Case Study: A Minibinder for the Nitrogenase-Associated Protein of *Teredinibacter turnerae*

The target is the nitrogenase-associated protein of *Teredinibacter turnerae*, and the binder is a single chain of 68 residues.

Target sequence: MQTLVFFEKPGCISNAKQKKLLSAAGIPFTTENILEYAWDPLSLAPFFSGTPVVEWINPNAPAVKDGEIDPTQVTEHEALAMMVNSPILIRRPLIQVGNLKWAGFDLPYIAEILGVSGDYASTQGIESCSHPQKGECD

Starting binder sequence: QKYLVNVKGKNPAEKSDYILEERRKAKKKKSFSKRIRKIVANYADAIFEELAKDLTPEERKEREKLLQ

The two are predicted to dock like this:
Amino acid sequence: MQTLVFFEKPGCISNAKQKKLLSAAGIPFTTENILEYAWDPLSLAPFFSGTPVVEWINPNAPAVKDGEIDPTQVTEHEALAMMVNSPILIRRPLIQVGNLKWAGFDLPYIAEILGVSGDYASTQGIESCSHPQKGECD
Amino acid sequence: QKYLVNVKGKNPAEKSDYILEERRKAKKKKSFSKRIRKIVANYADAIFEELAKDLTPEERKEREKLLQ
């Protein structure tokens, strides 16, 4: 079974819940601190292939909340420049399994890739750190 | 080269033209703060520096004028 790498912000409640779901499904994983990882355009861009730029950017990042950055008005080039400079802007989690890389948490997809069976329908809605209760994911 | 990801163009000259236009657009973008304009421009400069290694002397000279 290929090992899953989970790029997280330590202390993020949604990322912590997502890791608990992986463990409950019997999926082994390692973690990386997304804020301290040595990002460059080559290492970062593959996580976003085939997705709209607005989905690449963390909507809870301070610069987005403050209006300094409007994710709907950012090009791919601009997004990579900003995310490499300020990794808090990267949508979480980033997930890597072998050569497969993507952004967001999708347990059915992970299970399919790894050939793991199980009932995980209750995991719907845990993909992002947009829980309305509080901003633990920024 | 790690900065050349998502750089559009069939060859180094076309890729250079793409990056220099992105640089020009970003520097004029009113929705960006001065800080963000600098981040994006510096990123584009780094990309052009790598691409310039594969340009002819004439192609490089023409494009370096746009950085002045």
């Amino acid at each position: 079974m290929q090992t899953l790498v989970f790029f997280e912000k330590p202390g993020c409640i949604s990322n912590a819940k997502q890791k608990k779901l992986l463990s409950a499904a019997g999926i082994p994983f390692t973690t990386e601190n997304i804020l301290e990882y040595a990002w460059d355009p080559l290492s970062l861009a593959p996580f976003f292939s085939g997705t709209p730029v607005v989905e690449w950017i963390n909507p809870n990042a301070p610069a987005v909340k403050d209006g300094e950055i409007d994710p709907t008005q950012v090009t791919e080039h601009e997004a990579l420049a900003m995310m490499v400079n300020s990794p808090i802007l990267i949508r979480r989690p980033l997930i890597q399994v072998g050569n497969l890389k993507w952004a967001g948490f999708d347990l059915p997809y992970i299970a399919e890739i790894l050939g793991v069976s199980g009932d995980y329908a209750s995991t719907q809605g845990i993909e992002s750190c947009s829980h309305p209760q509080k901003g633990e994911c920024d | 080269q790690k900065y050349l990801v998502n750089v559009k163009g069939k060859n180094p000259a076309e890729k250079s033209d793409y990056i220099l236009e992105e640089r020009r657009k970003a520097k004029k973008k009113k929705s960006f703060s001065k800080r963000i304009r600098k981040i994006v421009a510096n990123y584009a400069d780094a990309i052009f520096e790598e691409l310039a290694k594969d340009l002819t002397p004439e192609e490089r000279k023409e494009r370096e004028k746009l950085l002045q």

Every structure and every binding verdict below was computed; none was measured in an experiment.

1. The first candidate carried two swaps in helix 2 of the binder, Arg35Ile and Ile39Thr. In the starting design, the first parent, Arg35 formed a salt bridge with the target's Glu68, and Ile39 lay against the target's Asn85. As for Arg35Ile with Ile39Thr, the binder ended up with far worse predicted binding, and the parent was kept. The model gave no trustworthy placement for either new residue. Ile35 has no charge to offer Glu68, which may be part of the cost.

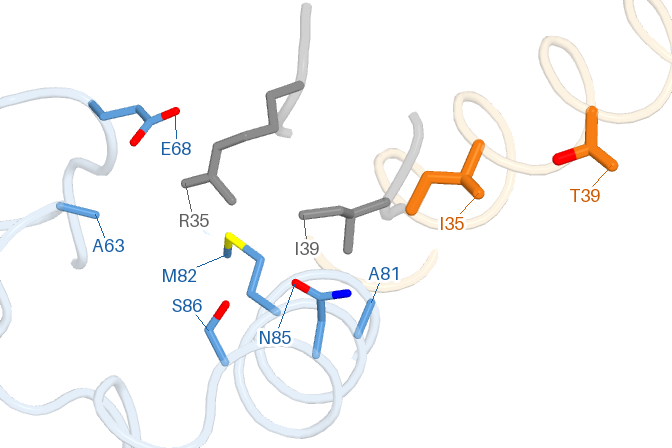
Arg35Ile and Ile39Thr laid onto the parent's pose, with the old side chains in gray, the new ones in orange and target residues, including Glu68 and Asn85, in blue. Dashes in these pictures mark polar contacts in a single prediction; the text follows the consensus of the predictions, so the two can differ.

2. The next candidate combined Phe32Tyr, in the loop before helix 2, with Ile36Val, in helix 2. Phe32 had rested on the target's Glu78, while Ile36 touched Glu68, Ile69 and Met82. Carrying both swaps, the binder was predicted to attach to the target less firmly, so the parent stayed. Tyr32 gained a hydrogen bond to Glu78 and a contact with Met82, but Val36 kept only Glu68. The smaller Val probably filled less of the space beside Ile69 and Met82.

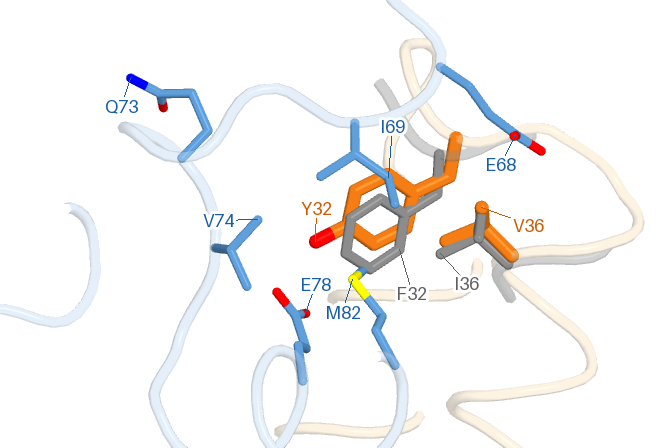
Phe32Tyr and Ile36Val, with the target's Glu68, Ile69, Glu78 and Met82 among the residues drawn.

3. Two loop residues changed together here: Tyr3Met, near the start of the chain, and Phe32Leu. Tyr3 had covered the target's Pro41, and Phe32 again lay on Glu78. Within the binder, the pair of changes decreased its predicted affinity for the target, and the parent was retained. Met3 moved to Leu42, while Leu32 still met Glu78. Both swaps gave up an aromatic ring, a plausible but unproven reason for the loss.

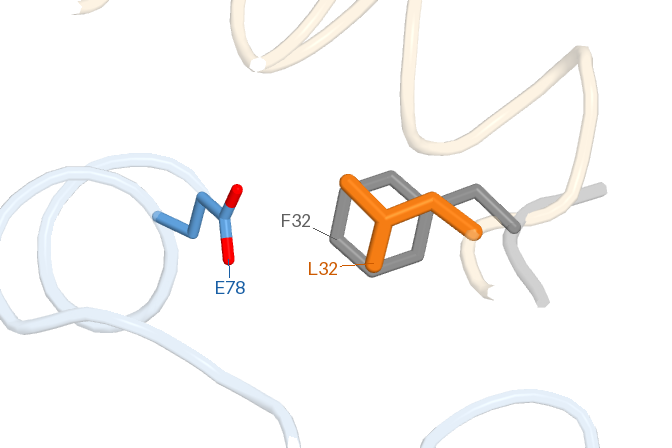
Phe32Leu beside the target's Glu78.

4. This candidate paired Ile47Val, in helix 2, with Lys61Glu, in helix 3. Ile47 only grazed the target's His77, and Lys61 had no lasting contact with the target. In comparison to the parent, the binder carrying both swaps showed a predicted gain in affinity, and it became the new parent. Val47 still just brushed His77, and Glu61 stayed clear of the target. Elsewhere, Lys2 lost its salt bridge with Asp40, and Glu22 drew back from His77. The contacts do not explain the gain.

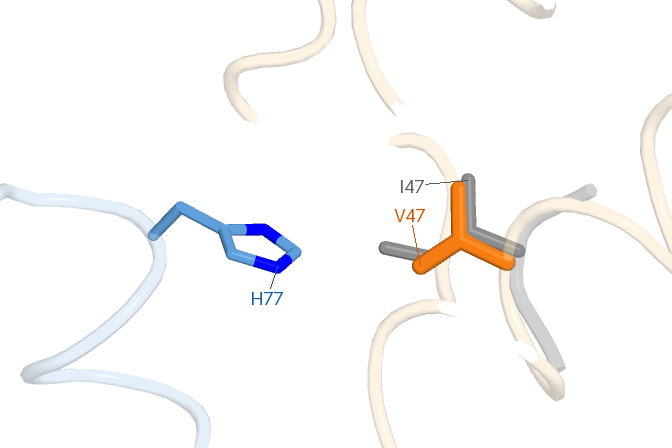
Ile47Val near the target's His77.

5. Three swaps came together: Lys2Val in the first loop, and Ile36Met and Ile39Leu in helix 2. Lys2 lay against the target's Asp40 and Leu42 and shared a backbone-to-backbone hydrogen bond with Leu42. Ile36 met Glu68, Ile69 and Met82; Ile39 met Asn85. As for this triple swap, the binder ended up with far worse predicted binding, and the parent stood. None of the new residues could be placed reliably. Losing a positive charge near Asp40 may have contributed.

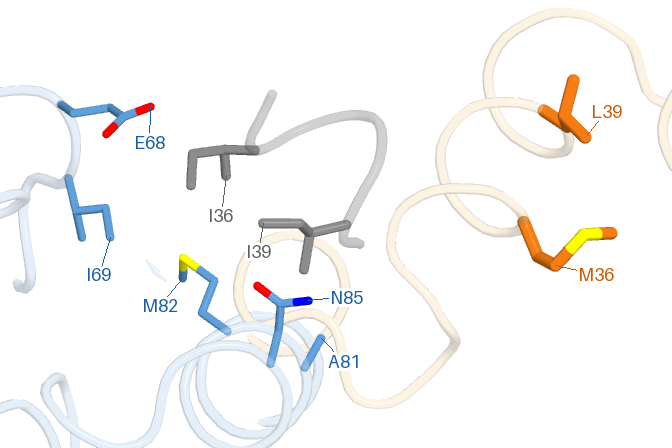
Ile36Met and Ile39Leu laid onto the parent's pose, with the target's Glu68, Ile69, Met82 and Asn85 among the residues drawn.

6. Ser33His, in the loop before helix 2, was tried with Ile39Ser, in the helix itself. Ser33 was hydrogen-bonded to the target's Glu68 and lay close against it; Ile39 touched Asn85. Carrying Ser33His and Ile39Ser, the binder was predicted to attach to the target much less firmly, so the parent remained. Neither new side chain had a dependable position. His is much bulkier than Ser and may not have fitted beside Glu68.

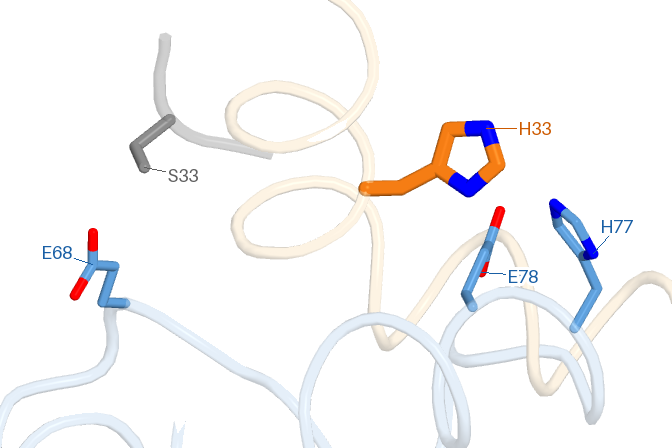
Ser33His laid onto the parent's pose, near the target's Glu68, His77 and Glu78.

7. Helix 1 received both swaps this time, Ile19Glu and Ala26Val. Each old residue made only a marginal contact, Ile19 with the target's His77 and Ala26 with Glu78. Within the binder, the two changes sharply decreased its predicted affinity for the target, and the parent was kept. The model could not settle where the new residues belonged. Glu19 put a negative charge where a greasy side chain had been, which may have been unwelcome.

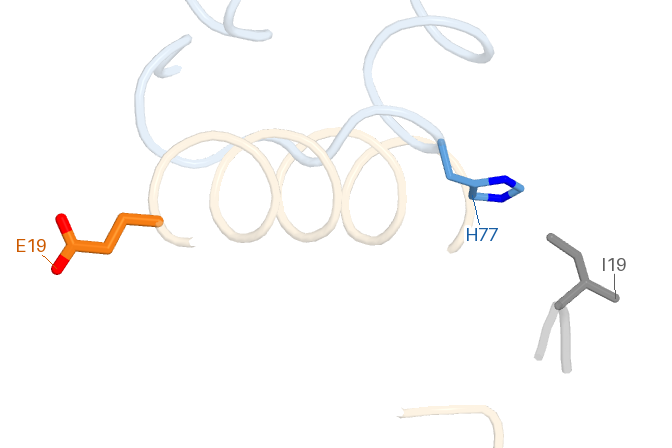
Ile19Glu laid onto the parent's pose, near the target's His77.

8. Two arginines were introduced, Lys2Arg in the first loop and Val47Arg in helix 2. Lys2 touched the target's Asp40 and Leu42, with a backbone-to-backbone hydrogen bond to Leu42, while Val47 skimmed His77. In comparison to the parent, the binder carrying both swaps showed a large predicted loss of affinity, and the parent held its place. No reliable contacts emerged for either arginine. Arg47 is far larger than Val and charged, so it may have suited that spot poorly.

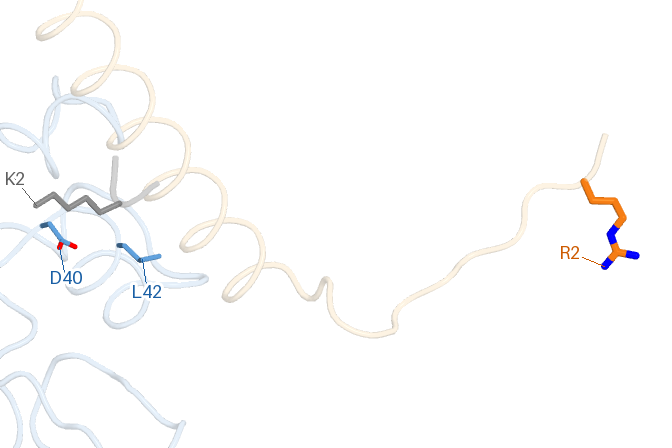
Lys2Arg laid onto the parent's pose, near the target's Asp40 and Leu42.

9. Val5Ile, in the first loop, was joined by Glu22Arg, in helix 1. Val5 sat against the target's Pro41 and Ala45, and Glu22 lightly touched Thr75 and His77. As for Val5Ile with Glu22Arg, the binder ended up with far worse predicted binding, and the parent was retained. The binder settled in a different pose, in which neither new residue held a lasting contact with the target. The contacts do not show which swap was responsible.

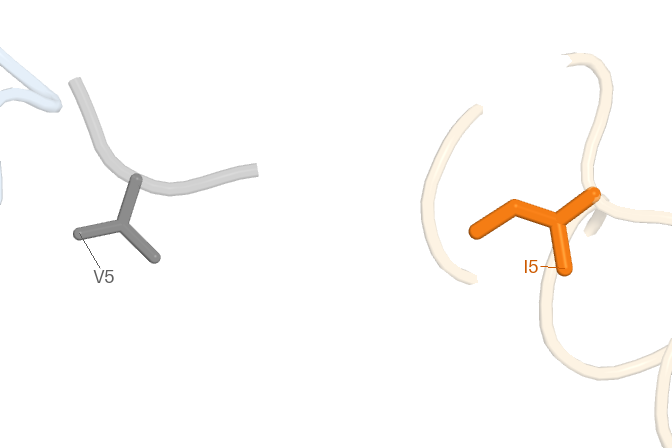
Val5Ile with the old binder laid onto the new pose, where no target residue is close enough to be drawn.

10. The next pair was Val5Leu and Ser33His, both in loops. Val5 again covered Pro41 and Ala45 of the target, while Ser33 held Glu68 through a hydrogen bond and close contact. Carrying these swaps, the binder was predicted to attach to the target much less firmly, and the parent stayed in place. The pose changed once more, leaving Leu5 and His33 without steady partners. As before, His33 may simply have been too bulky, though the pair cannot be separated.

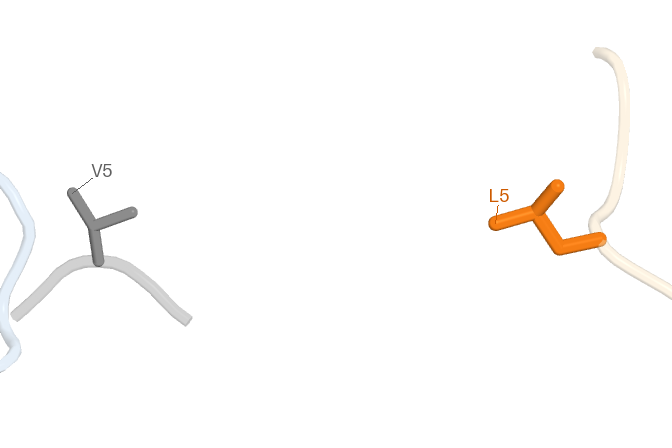
Val5Leu with the old binder laid onto the new pose, where no target residue is close enough to be drawn.

11. Three swaps were combined: Lys2Arg in the first loop, Glu22Phe in helix 1 and Arg35Tyr in helix 2. Lys2 met the target's Asp40 and Leu42, Glu22 grazed Thr75 and His77, and Arg35 held its salt bridge with Glu68. Within the binder, the three changes greatly decreased its predicted affinity for the target, so the parent remained. Arg2 kept Asp40 and the backbone bond to Leu42, Phe22 covered His77 and Glu78, and Tyr35 formed a hydrogen bond with Asn85. Yet Tyr35 had no charge to pair with Glu68, a likely weakness.

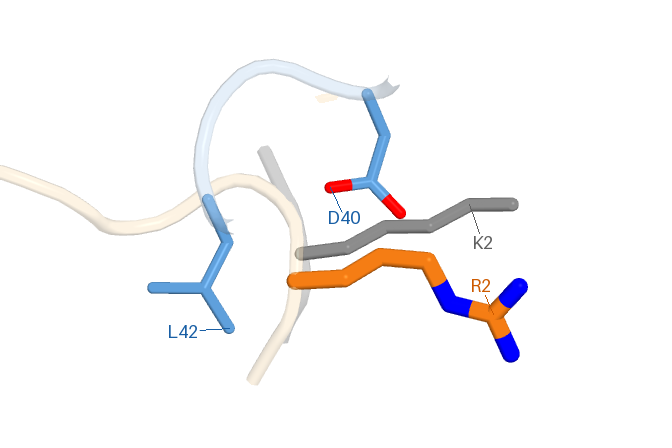
Lys2Arg near the target's Asp40 and Leu42.

12. Helix 2 carried both swaps, Ile36Val and Val40Ile. Ile36 spanned the target's Glu68, Ile69 and Met82, and Val40 lay on Glu78. In comparison to the parent, the binder with both swaps showed a predicted loss of affinity, and the parent was kept. Val36 held all three neighbors, and Ile40 added Met82 to Glu78. New hydrogen bonds also appeared from Asn6 to Glu76 and from Glu22 to Thr75. The contacts, if anything richer, do not explain the loss.

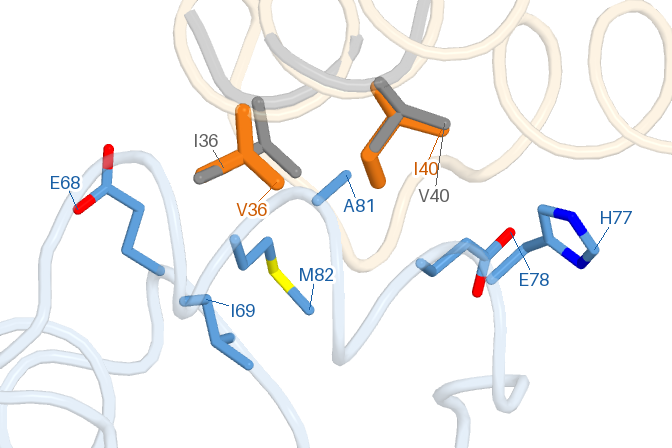
Ile36Val and Val40Ile, with the target's Glu68, Ile69, Glu78 and Met82 among the residues drawn.

13. Two tyrosines were replaced, through Tyr3Phe in the first loop and Tyr43His in helix 2. Tyr3 covered the target's Pro41, and Tyr43 lay against Pro41, His77 and Ala81. As for Tyr3Phe with Tyr43His, the binder ended up with far worse predicted binding, and the parent stood. Neither replacement found a trustworthy position. His43 is smaller than Tyr and may have covered this patch less well.

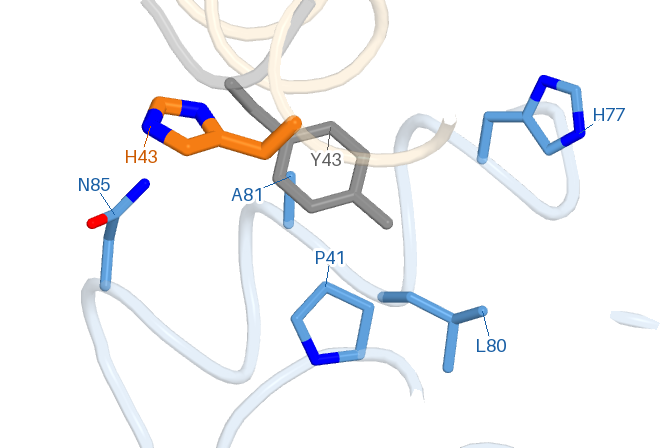
Tyr43His, with the target's Pro41, His77, Leu80 and Ala81 among the residues drawn.

14. This candidate joined Glu22Ser in helix 1, Phe32Trp in the following loop and Ala44Ile in helix 2. Glu22 and Ala44 had only slight contacts, with the target's Thr75 and His77 and with His77 respectively, while Phe32 lay on Glu78. Carrying all three swaps, the binder was predicted to attach to the target less firmly, so the parent was retained. Trp32 reached Met82 as well as Glu78, Ser22 just met Glu78, and Ile44 had no steady contact. Arg35 also lost its salt bridge with Glu68, which may account for part of the loss.

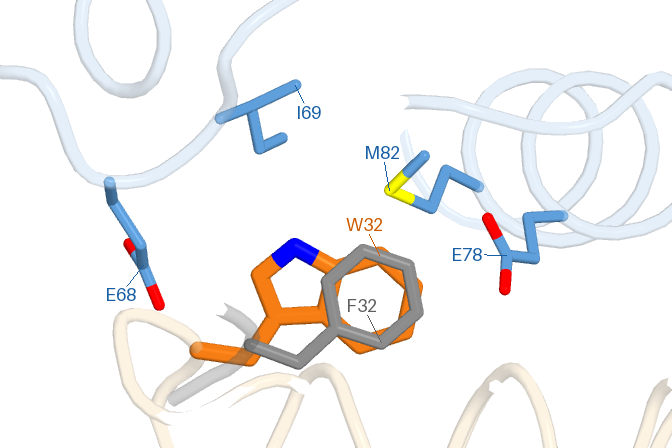
Phe32Trp, with the target's Glu68, Ile69, Glu78 and Met82.

15. Val5Tyr, in the first loop, came with Lys15Arg and Lys25Arg, both in helix 1. Val5 touched the target's Pro41 and Ala45; the two lysines had no steady target contact. Within the binder, the three changes increased its predicted affinity for the target, and this candidate became the new parent. The pose shifted: Tyr5 lay on Leu42 and Ala45, Tyr3 moved from Pro41 to Pro46, and Lys2 exchanged its earlier contacts for a backbone hydrogen bond to Ser49. Both arginines stayed off the target. The larger, aromatic Tyr5 may have covered the greasy patch better, but no variant isolated it.

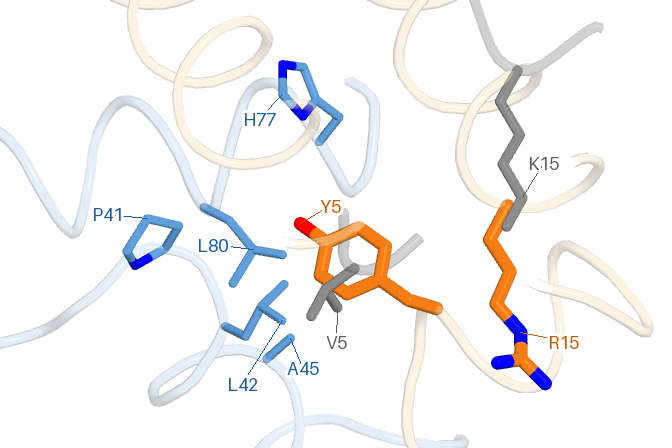
Val5Tyr and Lys15Arg, with the target's Pro41, Leu42 and Ala45 among the residues drawn.

16. Glu22Asp, in helix 1, was paired with Tyr43Gln, in helix 2. In the new parent, Glu22 was hydrogen-bonded to the target's Thr75 and touched His77, though it sat near the like-charged Glu78. Tyr43 bonded to the backbone of Pro41 and spread over Pro41, His77, Leu80, Ala81 and Val84. In comparison to the parent, the binder carrying both swaps showed a large predicted loss of affinity, and the parent stayed. No dependable placement was found for Asp22 or Gln43. Gln lacks the broad ring of Tyr, a probable handicap on this surface.

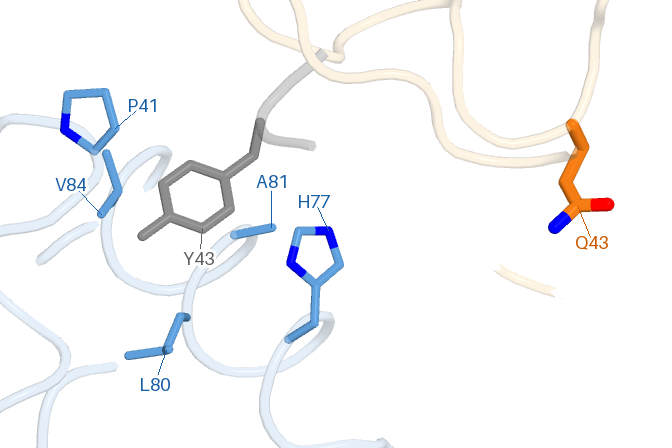
Tyr43Gln laid onto the parent's pose, near the target's Pro41, His77, Leu80, Ala81 and Val84.

17. The swaps here were Lys29Glu, in the loop after helix 1, and Val40Leu, in helix 2. Lys29 formed a salt bridge with the target's Glu78 and a hydrogen bond to the backbone of Gln73. Val40 touched Glu78 and Ala81, and its own backbone bonded to His77. As for Lys29Glu with Val40Leu, the binder ended up with far worse predicted binding, and the parent was kept. Neither new residue could be located with confidence. Glu29 would bring a negative charge toward the negative Glu78, a likely source of repulsion.

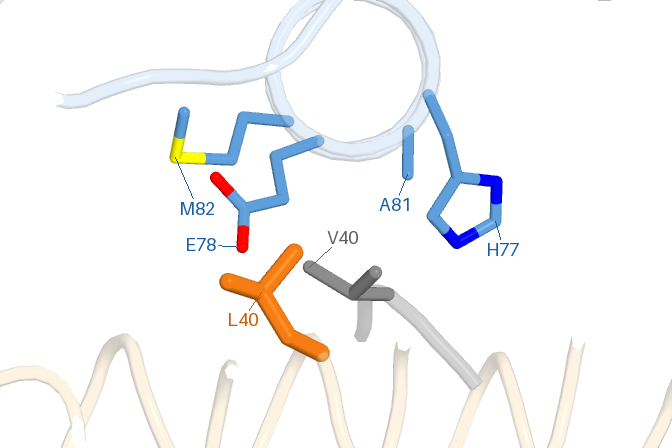
Val40Leu near the target's His77, Glu78, Ala81 and Met82.

18. Three swaps were made at once: Tyr5Val in the first loop, Glu22Leu in helix 1 and Phe32Leu in the loop before helix 2. Tyr5 lay on the target's Leu42 and Ala45; Glu22 bonded to Thr75 and touched His77, close to Glu78; Phe32 met Val74, Glu78 and Met82. Carrying this trio, the binder was predicted to attach to the target much less firmly, and the parent remained. The new side chains had no reliable positions. Two aromatic rings were lost together, which may have stripped away useful greasy surface.

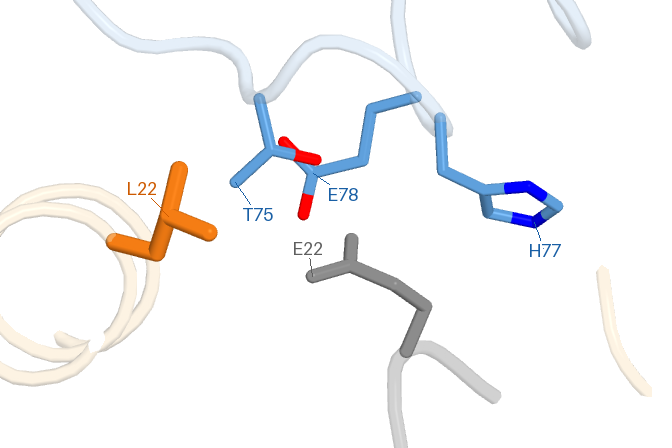
Glu22Leu laid onto the parent's pose, near the target's Thr75, His77 and Glu78.

19. Glu22Leu, in helix 1, was combined with Ala44Phe, in helix 2. Glu22 bonded to the target's Thr75 and touched His77, with Glu78 nearby, while Ala44 only skimmed His77. Within the binder, the two changes increased its predicted affinity for the target, and this candidate replaced the parent. Leu22 and Phe44 both lay against His77. The pose shifted again, returning Lys2 to Asp40 and Tyr3 to Pro41, with Tyr5 also reaching Pro41. Two greasy side chains around His77 may have helped, but their effects cannot be separated.

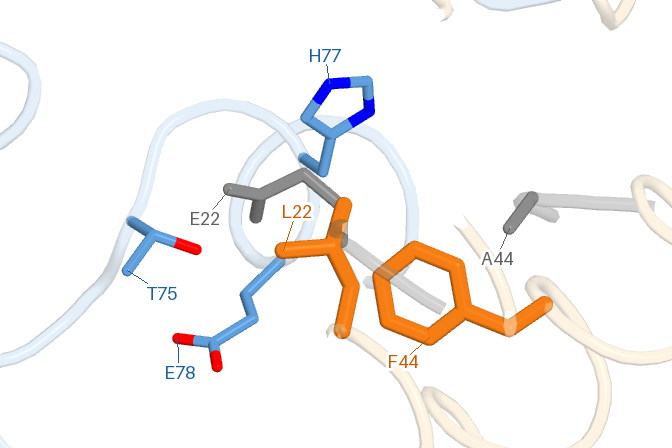
Glu22Leu and Ala44Phe near the target's Thr75, His77 and Glu78.

The last candidate was the overall best, predicted to bind far better than the starting design. It carries Val5Tyr, Lys15Arg, Glu22Leu, Lys25Arg, Ala44Phe, Ile47Val and Lys61Glu.

Final binder sequence: QKYLYNVKGKNPAERSDYILELRRRAKKKKSFSKRIRKIVANYFDAVFEELAKDLTPEEREEREKLLQ

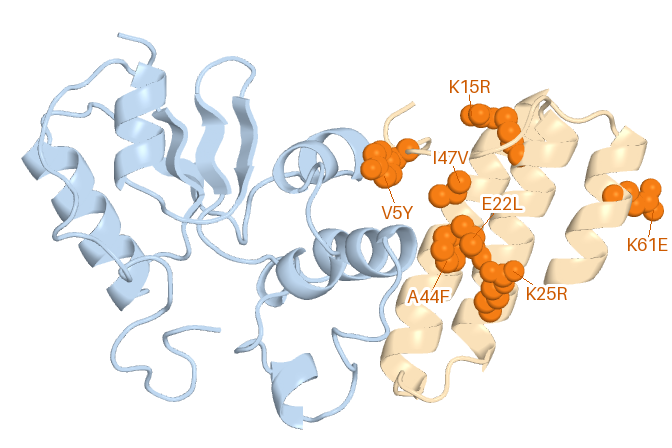
The whole final complex, with the target in pale blue, the binder in pale orange and the side chains that differ from the start shown as orange spheres.

What this target wants from a binder, as far as the predictions go, is a greasy, partly aromatic surface framed by well-placed charges. In the first loop they favor Tyr3 and Tyr5 over the target's Pro41, Leu42 and Ala45. Val, Ile and Leu at position 5 all appeared in weaker designs, though always alongside other swaps. Lys2, near Asp40, is best left alone: Val and even Arg featured only in losing combinations.

Around the target's Glu68 and Glu78, the predictions favor positive charge at Arg35 and Lys29, with the small Ser33 beside Glu68. Designs with an uncharged residue at 35, an acid at 29 or His at 33 all fared far worse. Phe32 is the preferred ring near Glu78 and Met82; Tyr, Trp and Leu brought no gain there.

Along helix 2, Ile36, Ile39, Val40 and Tyr43 form the greasy face, and even close substitutes accompanied losses. Near His77, Leu22 and Phe44 are favored as a pair. Leu22 also appeared in a losing trio, so it is no safe choice by itself. What to avoid, then, is stray charge on the greasy face, lost charge opposite the acids, and trimmed aromatic rings. Since most swaps were tested in company, these remain leanings rather than rules.